# Side-chain changes in a minibinder against an Mrr domain protein

The target is a restriction endonuclease type IV Mrr domain-containing protein from an Archaeoglobales archaeon, and the binder is a 77-residue minibinder.

Target sequence: MASEEVALIPPLLLKPILGGVSSEEFEDICCIALRLLGFKVEHLGYKRKYEDVWDLEIKGMMKPIIIDVKNSESYSLTANERRKLKDYADKKYKEENKPSDMILIALGFNSTCIDNLRELKRELDGTGMAWFYAVKYCDIISLLPKKAKGKIHDPLENIKECSVI

Starting binder sequence: SLEKLKKKGMKLFAKMFKDFMDADDEEEQEEIVDEMIEELEEEAEEDSDDEEDEEYAKRLAEAFRIFKELFIIFVRR

Predicted starting complex, target first:
């Protein structure tokens, strides 16, 4: 953190809110934000473009943690998106033989989407494949000042507490 | 009007960032960001009949507050 490049991090983190980032850029920026929170993050998503796989994965934790990011200010859970998320949870469960945390990050969620996300959460909980959370990007970056001030005890738990479901 | 507000937000950010980087100290940097947040909130109230525009302006103002905290902590530390 001892370079002029550090001065570019705050405007970079703001860029998704200002608009004009691609979905690939949003993956990069979310990866950066999570690494700044102290996570060891593997970036899969567009870097594995011939594979249908989640975007980010947090490594080195006691349980699997997979993350999908959506560059949308008003995310809607379509039938295809719901099926995709269930397939990700099933795939990760089969790989690890235990349930995962699955986190969906978006800029925002439309009002009807929250009920649909809660329904998906109940379904996943019922199958035992994943604990599902939906979190706004702004809530994630707002944890960074708290981390820098030494106020973050468990960054993952803080993220889960921000979930809209 | 959301597209119009986003264009104004980008212009305000560019102006704020230039002035912020040119500022002499942290107090001046805080004043620069606080003025931009106030301007955004005033613009949102002027167009307040649209709930989507009001929500965007509030989100952007919060993002500028986060920007200020991050910059001071990570760059000025």
């Amino acid at each position: 953190m001892a370079s002029e490049e550090v001065a570019l991090i705050p405007p970079l983190l703001l860029k998704p809110i200002l608009g004009g980032v691609s979905s690939e850029e949003f993956e990069d920026i979310c990866c950066i934000a999570l690494r700044l929170l102290g996570f060891k993050v593997e970036h899969l998503g567009y870097k594995r473009k011939y594979e249908d796989v989640w975007d980010l994965e947090i490594k080195g934790m006691m349980k699997p943690i997979i993350i999908d990011v959506k560059n949308s200010e008003s995310y809607s859970l379509t039938a295809n998106e719901r099926r995709k998320l269930k397939d990700y949870a099933d795939k990760k469960y089969k790989e690890e033989n235990k349930p995962s945390d699955m986190i969906l990050i978006a800029l925002g969620f439309n009002s009807t989407c929250i009920d649909n996300l809660r329904e998906l959460k109940r379904e996943l909980d019922g199958t035992g494949m994943a604990w599902f959370y939906a979190v706004k990007y702004c809530d994630i970056i707002s944890l960074l000042p708290k981390k820098a001030k030494g106020k973050i005890h468990d960054p993952l738990e803080n993220i889960k507490e921000c979930s809209v479901i | 009007s959301l597209e119009k507000l986003k264009k104004k937000g980008m212009k305000l950010f560019a102006k704020m960032f230039k002035d912020f980087m040119d500022a002499d100290d942290e107090e001046e940097q805080e004043e620069i960001v606080d003025e931009m947040i106030e301007e955004l909130e005033e613009e949102a109230e002027e167009d307040s009949d649209d709930e989507e525009d009001e929500e965007y302006a509030k989100r952007l103002a919060e993002a500028f507050r986060i920007f200020k905290e991050l910059f001071i902590i990570f760059v000025r530390r």

The site is mostly helical and nonpolar. One stretch of the target presents V6, A7, P10, P11, L14, I17 and L18, and another presents C138, I141, S142, L144, P145, A148 and K149. A target loop adds the acidic E73.

Helix 3 of the binder lies across both stretches, using residues that include A63, I66, F67, L70 and I73, while helix 1 contributes F13 and F17. The binder's K6 and R59 each form a salt bridge with the target's E73.

Each mutant is made from the current lead, the best design so far, and compared with it. All structures and binding effects here are computed estimates that only experiments could confirm.

## F13R

If the binder takes on F13R, its engagement with the target is predicted to be impaired. In the starting design, F13 on helix 1 rests against the target's P11, L14 and L18. With arginine there, no reliable binding arrangement emerges. A likely reason is the loss of a broad aromatic face that suits this nonpolar patch. The starting design remains the current lead.

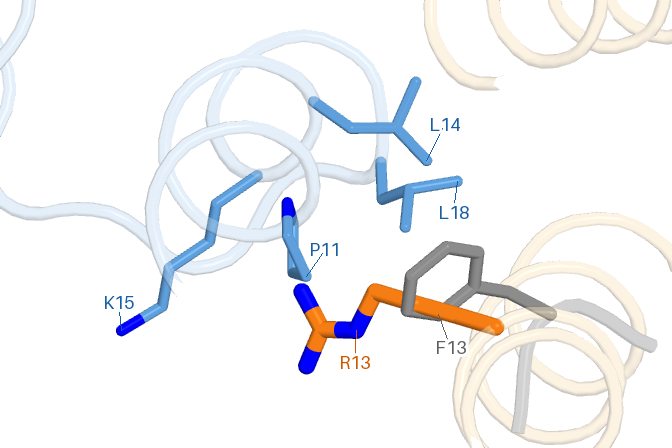
F13R beside target residues P11, L14, K15 and L18, with the old side chain in gray, the new one in orange and the target's residues in blue. Each close-up shows one of several predicted models, with close polar atoms joined by dashes; a bond that most other predictions lack is treated as absent in the text.

## I66M

Once I66M is introduced, the design becomes a tighter binder in the prediction. On helix 3, I66 touches the target's I141 and S142, whereas M66 touches L14, S142 and P145. Methionine is longer, unbranched and more flexible, which plausibly lets it span the two stretches of the site.

New contacts also appear elsewhere: binder F17 meets target L8, binder L70 meets target L14, and binder F74 meets target L144. This mutant becomes the current lead, so I66M is carried forward.

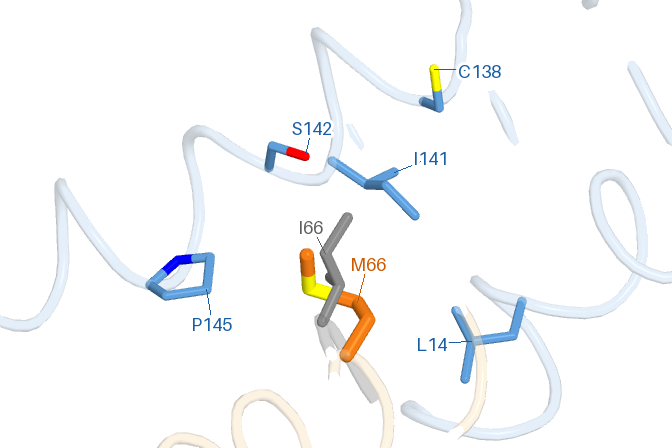
I66M with target residues L14, C138, I141, S142 and P145.

## F13V

Under F13V, predicted affinity for the target goes down sharply. The ring that covers the target's P11, L14 and L18 gives way to a short, branched side chain, and the binder can no longer be placed with confidence. Valine is nonpolar, so hydrophobicity alone seems insufficient at this helix 1 position. The current lead keeps F13.

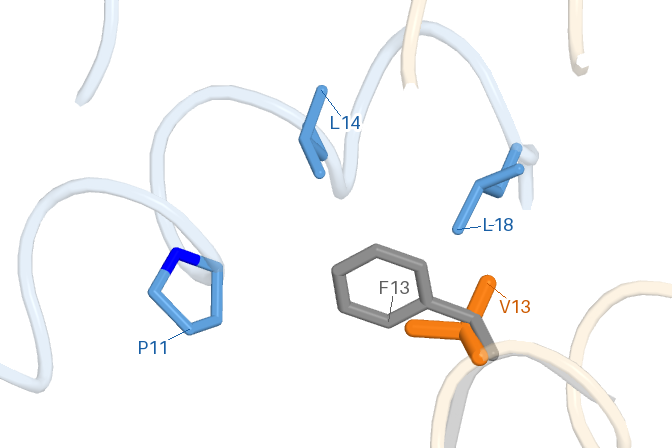
F13V with target residues P11, L14 and L18.

## R59Q

If the binder takes on R59Q, its engagement is expected to be severely impaired. R59 on helix 3 both lies against the target's I17 and pairs with the charge of E73. The shorter, neutral glutamine holds no lasting contact with the target.

The binder also shifts, and its Y56 loses a hydrogen bond to the backbone of target L18. Arginine's reach and charge therefore appear to help position the helix. R59 stays.

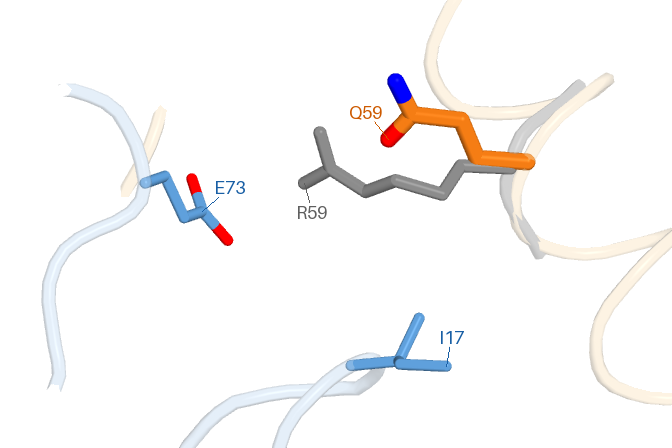
R59Q with target residues I17 and E73.

## F13L

Once F13L is introduced, the design is predicted to become a much weaker binder. Phenylalanine's contacts with the target's P11, L14 and L18 are replaced by an uncertain fit for the whole binder.

Leucine is often a conservative substitute, so the results at position 13 suggest a need for the ring's size and flat shape. The contacts do not explain why arginine costs less than valine or leucine. The change is dropped.

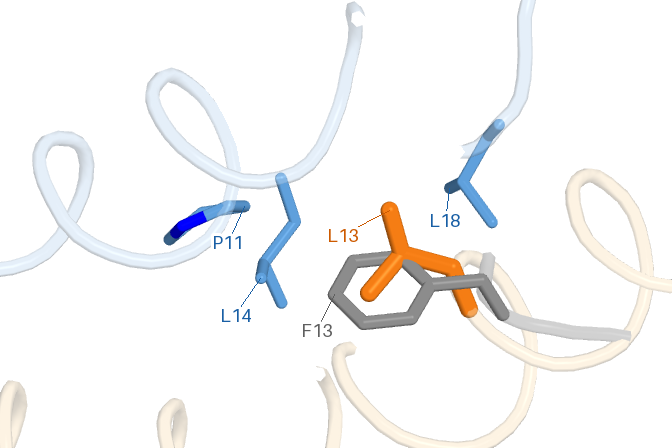
F13L with target residues P11, L14 and L18.

## A63K

Under A63K, computed affinity falls steeply. A63 on helix 3 only grazes the target's L14, I17 and L18, and the lysine mutant has no well-defined bound position. Light contact need not mean spare room: a long, charged side chain probably fits poorly where the helix comes so close to nonpolar residues. The current lead keeps A63.

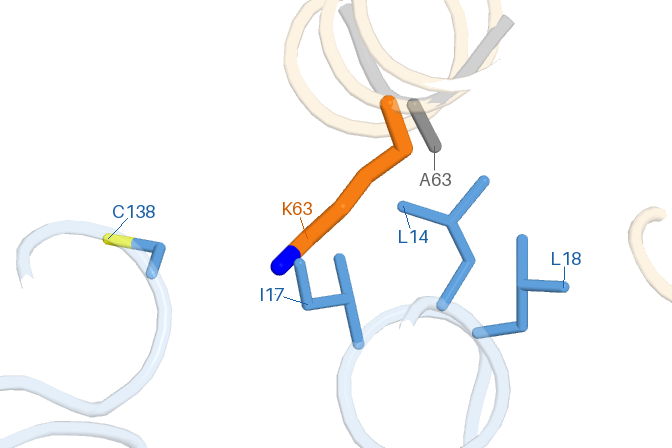
A63K laid onto the earlier design's pose, with target residues L14, I17, L18 and C138.

## F71N

If the binder takes on F71N, its predicted engagement is roughly preserved. F71 on helix 3 sits against the target's P10, which the smaller, polar asparagine only brushes. This particular replacement gives up some contact at little apparent cost, but it brings no clear gain and is not carried forward.

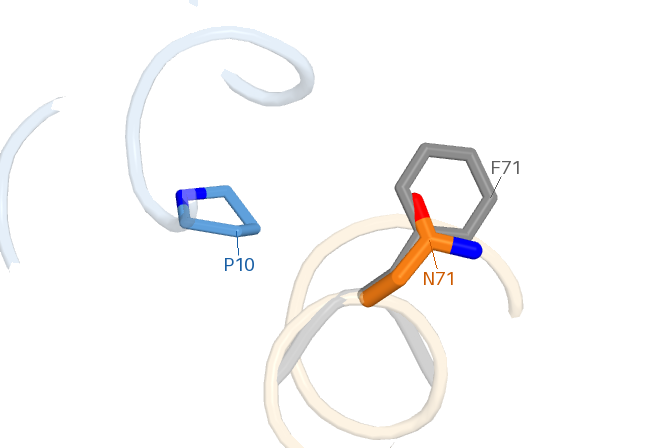
F71N with target residue P10.

## K6S

Once K6S is introduced, the design is expected to become a weaker binder. K6 on helix 1 forms a salt bridge with the target's E73, while serine touches the target's G19 instead. That small contact apparently cannot make up for the lost charge pair. K6 is retained.

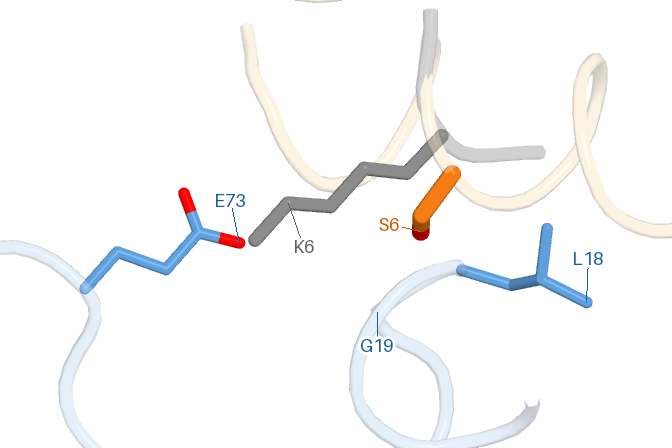
K6S with target residues L18, G19 and E73.

## F67W

Under F67W, modelled affinity goes down by a large margin. F67 on helix 3 nestles against the target's P10, P11 and L14, but with tryptophan no dependable complex is predicted. Both side chains are aromatic, so the likely problem is fitting the larger indole against rigid prolines. The current lead keeps F67.

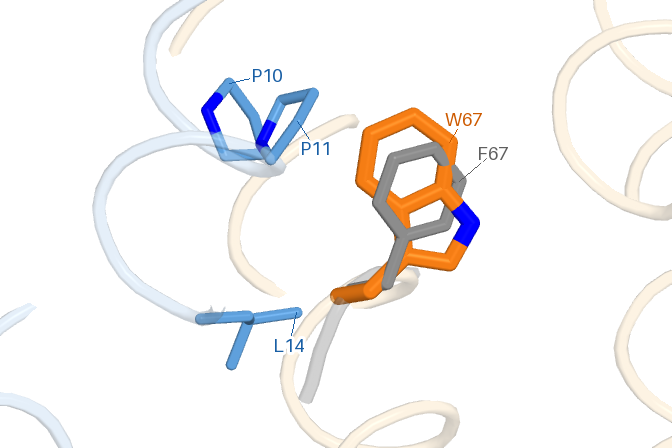
F67W with target residues P10, P11 and L14.

## L70A

If the binder takes on L70A, its engagement is predicted to be greatly impaired. In the current lead, L70 on helix 3 joins both stretches of the site, contacting the target's P10, L13, L14 and L144. The alanine mutant finds no convincing placement, presumably because a methyl group leaves this central space unfilled. L70 stays.

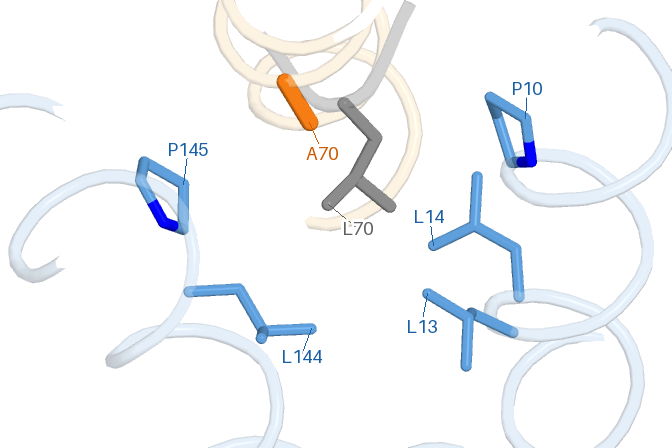
L70A laid onto the earlier design's pose, with target residues P10, L13, L14, L144 and P145.

## F71L

Once F71L is introduced, the design becomes a far weaker binder in the prediction. F71 leans on the target's P10, and with leucine the binder's position becomes uncertain. Simple loss of contact cannot account for this, since asparagine makes little contact and is tolerated. The change is not kept.

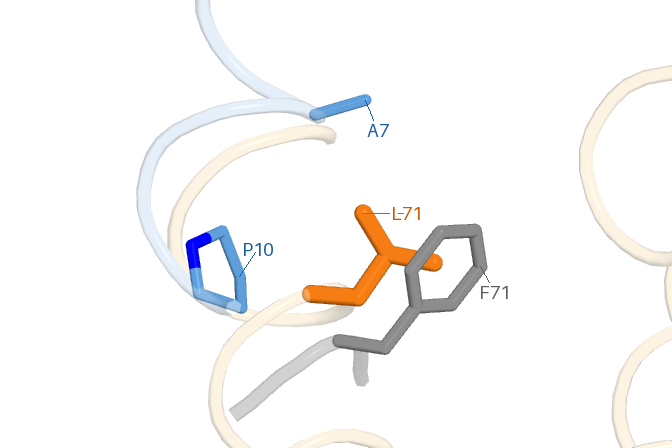
F71L with target residues A7 and P10.

## L70K

Under L70K, predicted affinity drops heavily. Leucine's place among the target's P10, L13, L14 and L144 goes to a charged side chain, and no trustworthy bound structure results. Lysine has the length that alanine lacks, but burying its charge is costly. Together, these mutants suggest that position 70 needs both bulk and nonpolar character. The current lead is unchanged.

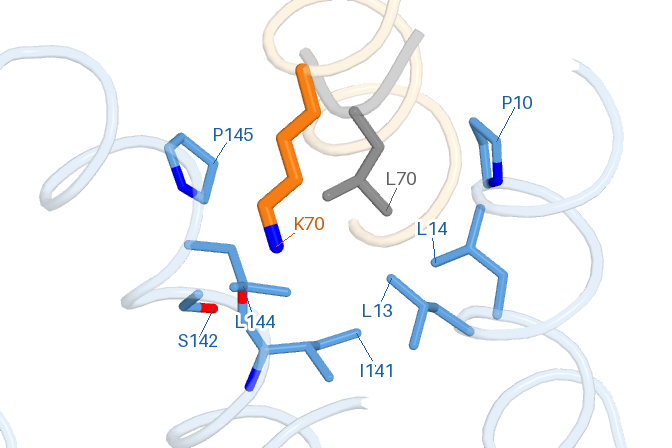
L70K laid onto the earlier design's pose, with target residues P10, L13, L14, I141, S142, L144 and P145.

## F71I

If the binder takes on F71I, its engagement is expected to be impaired. Unlike F71, isoleucine keeps no consistent contact with the target. The end of helix 3 also rearranges its contacts: binder F74 leaves target L144 for V6 and P10, and binder V75 loses target A2 and V6.

These shifts may contribute to the loss, although the contacts give no single explanation for the results at position 71. F71 is retained.

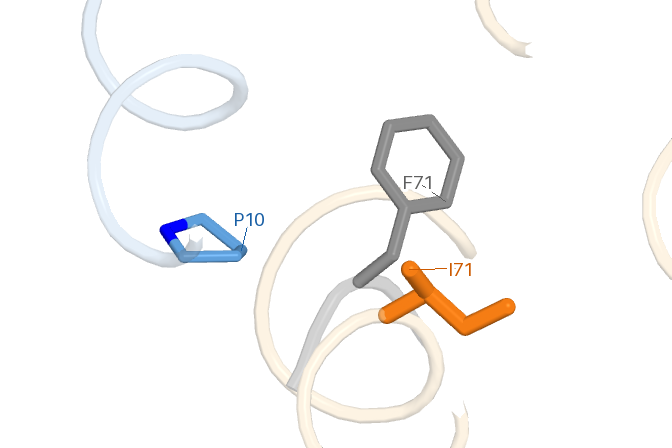
F71I with target residue P10.

## A63G

Once A63G is introduced, the design is predicted to bind much more weakly. Glycine removes the methyl group that lightly touches the target's L14, I17 and L18, and the binder no longer settles into a clear position. Glycine also tends to destabilize helices. Taken with A63K, this suggests a need for a small side chain that supports the helix. A63 stays.

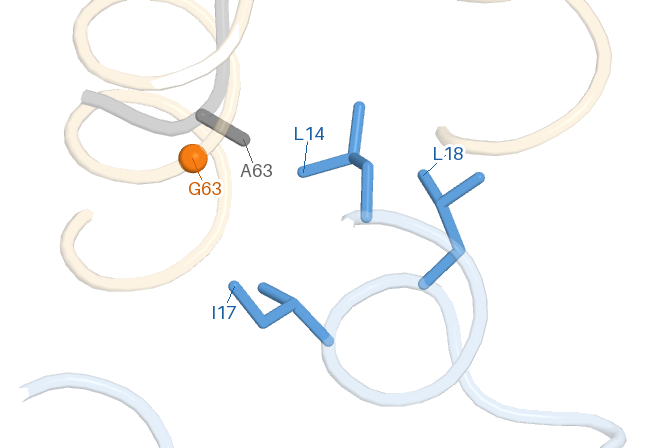
A63G with target residues L14, I17 and L18.

## E62W

Under E62W, predicted affinity goes up substantially. E62 on helix 3 makes no persistent contact with the target, whereas tryptophan lies against the target's I17 and C138. Its large ring probably extends the interface over nonpolar surface that glutamate cannot use.

Elsewhere, binder K6 and M10 gain contact with target G19, and binder A63 settles against target L18, while binder V75 loses target A2. This mutant becomes the current lead, carrying both E62W and I66M.

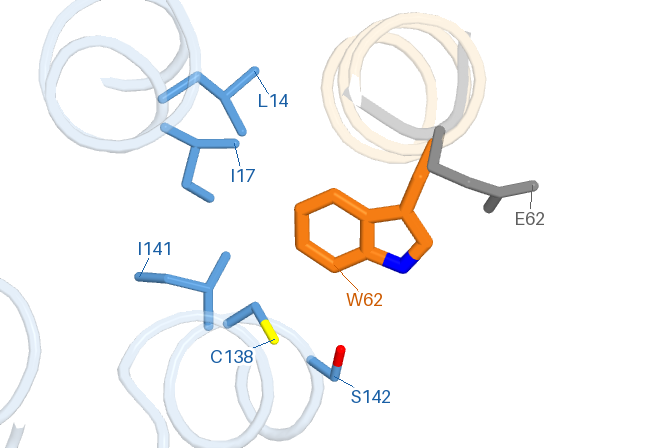
E62W with target residues L14, I17, C138, I141 and S142.

## D19Q

If the binder takes on D19Q, its engagement is expected to be about the same. Neither aspartate nor glutamine at this helix 1 position is in regular contact with the target, which probably explains the neutral result. Binder L70 loses its contact with target P145 at no evident cost. The change is not carried forward.

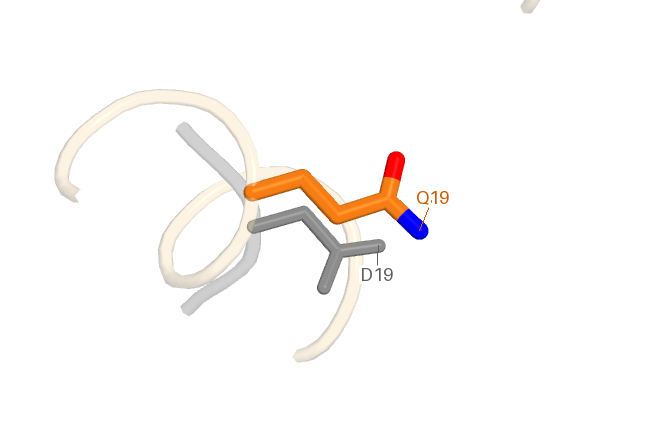
D19Q, with no target residue close enough to be drawn.

## The final design

The best design overall combines I66M and E62W. It is predicted to bind far better than the starting design, and its interface is modelled with confidence.

Final binder sequence: SLEKLKKKGMKLFAKMFKDFMDADDEEEQEEIVDEMIEELEEEAEEDSDDEEDEEYAKRLAWAFRMFKELFIIFVRR

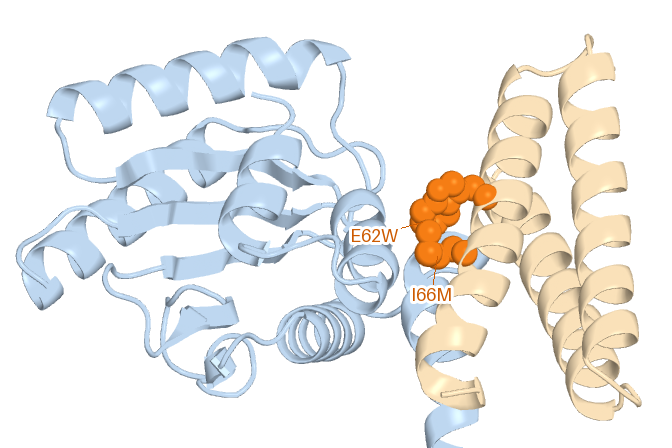
The whole final complex, with the target in pale blue, the binder in pale orange and the changed side chains W62 and M66 as orange spheres.

## What this target wants from a binder

The predictions favor a closely fitted nonpolar core over the target's P10, P11, L14 and L18. On the binder, that means phenylalanine at 13 and 67, leucine at 70 and a small alanine at 63. They also favor side chains that link the two stretches of the site: a flexible methionine at 66, reaching target L14 and P145, and a broad tryptophan at 62, covering target I17 and C138.

Beside this core, the predictions prefer long, positive side chains at binder positions 6 and 59 to pair with the target's E73. Position 71 accepts phenylalanine or asparagine, but leucine and isoleucine are disfavored.

The changes to avoid are those that remove either positive charge, put charge into the core, or resize its fitted residues at 13, 63, 67 and 70, even by seemingly conservative swaps. The largest predicted gain comes from leaving those residues intact and giving an unused neighboring position a large aromatic side chain.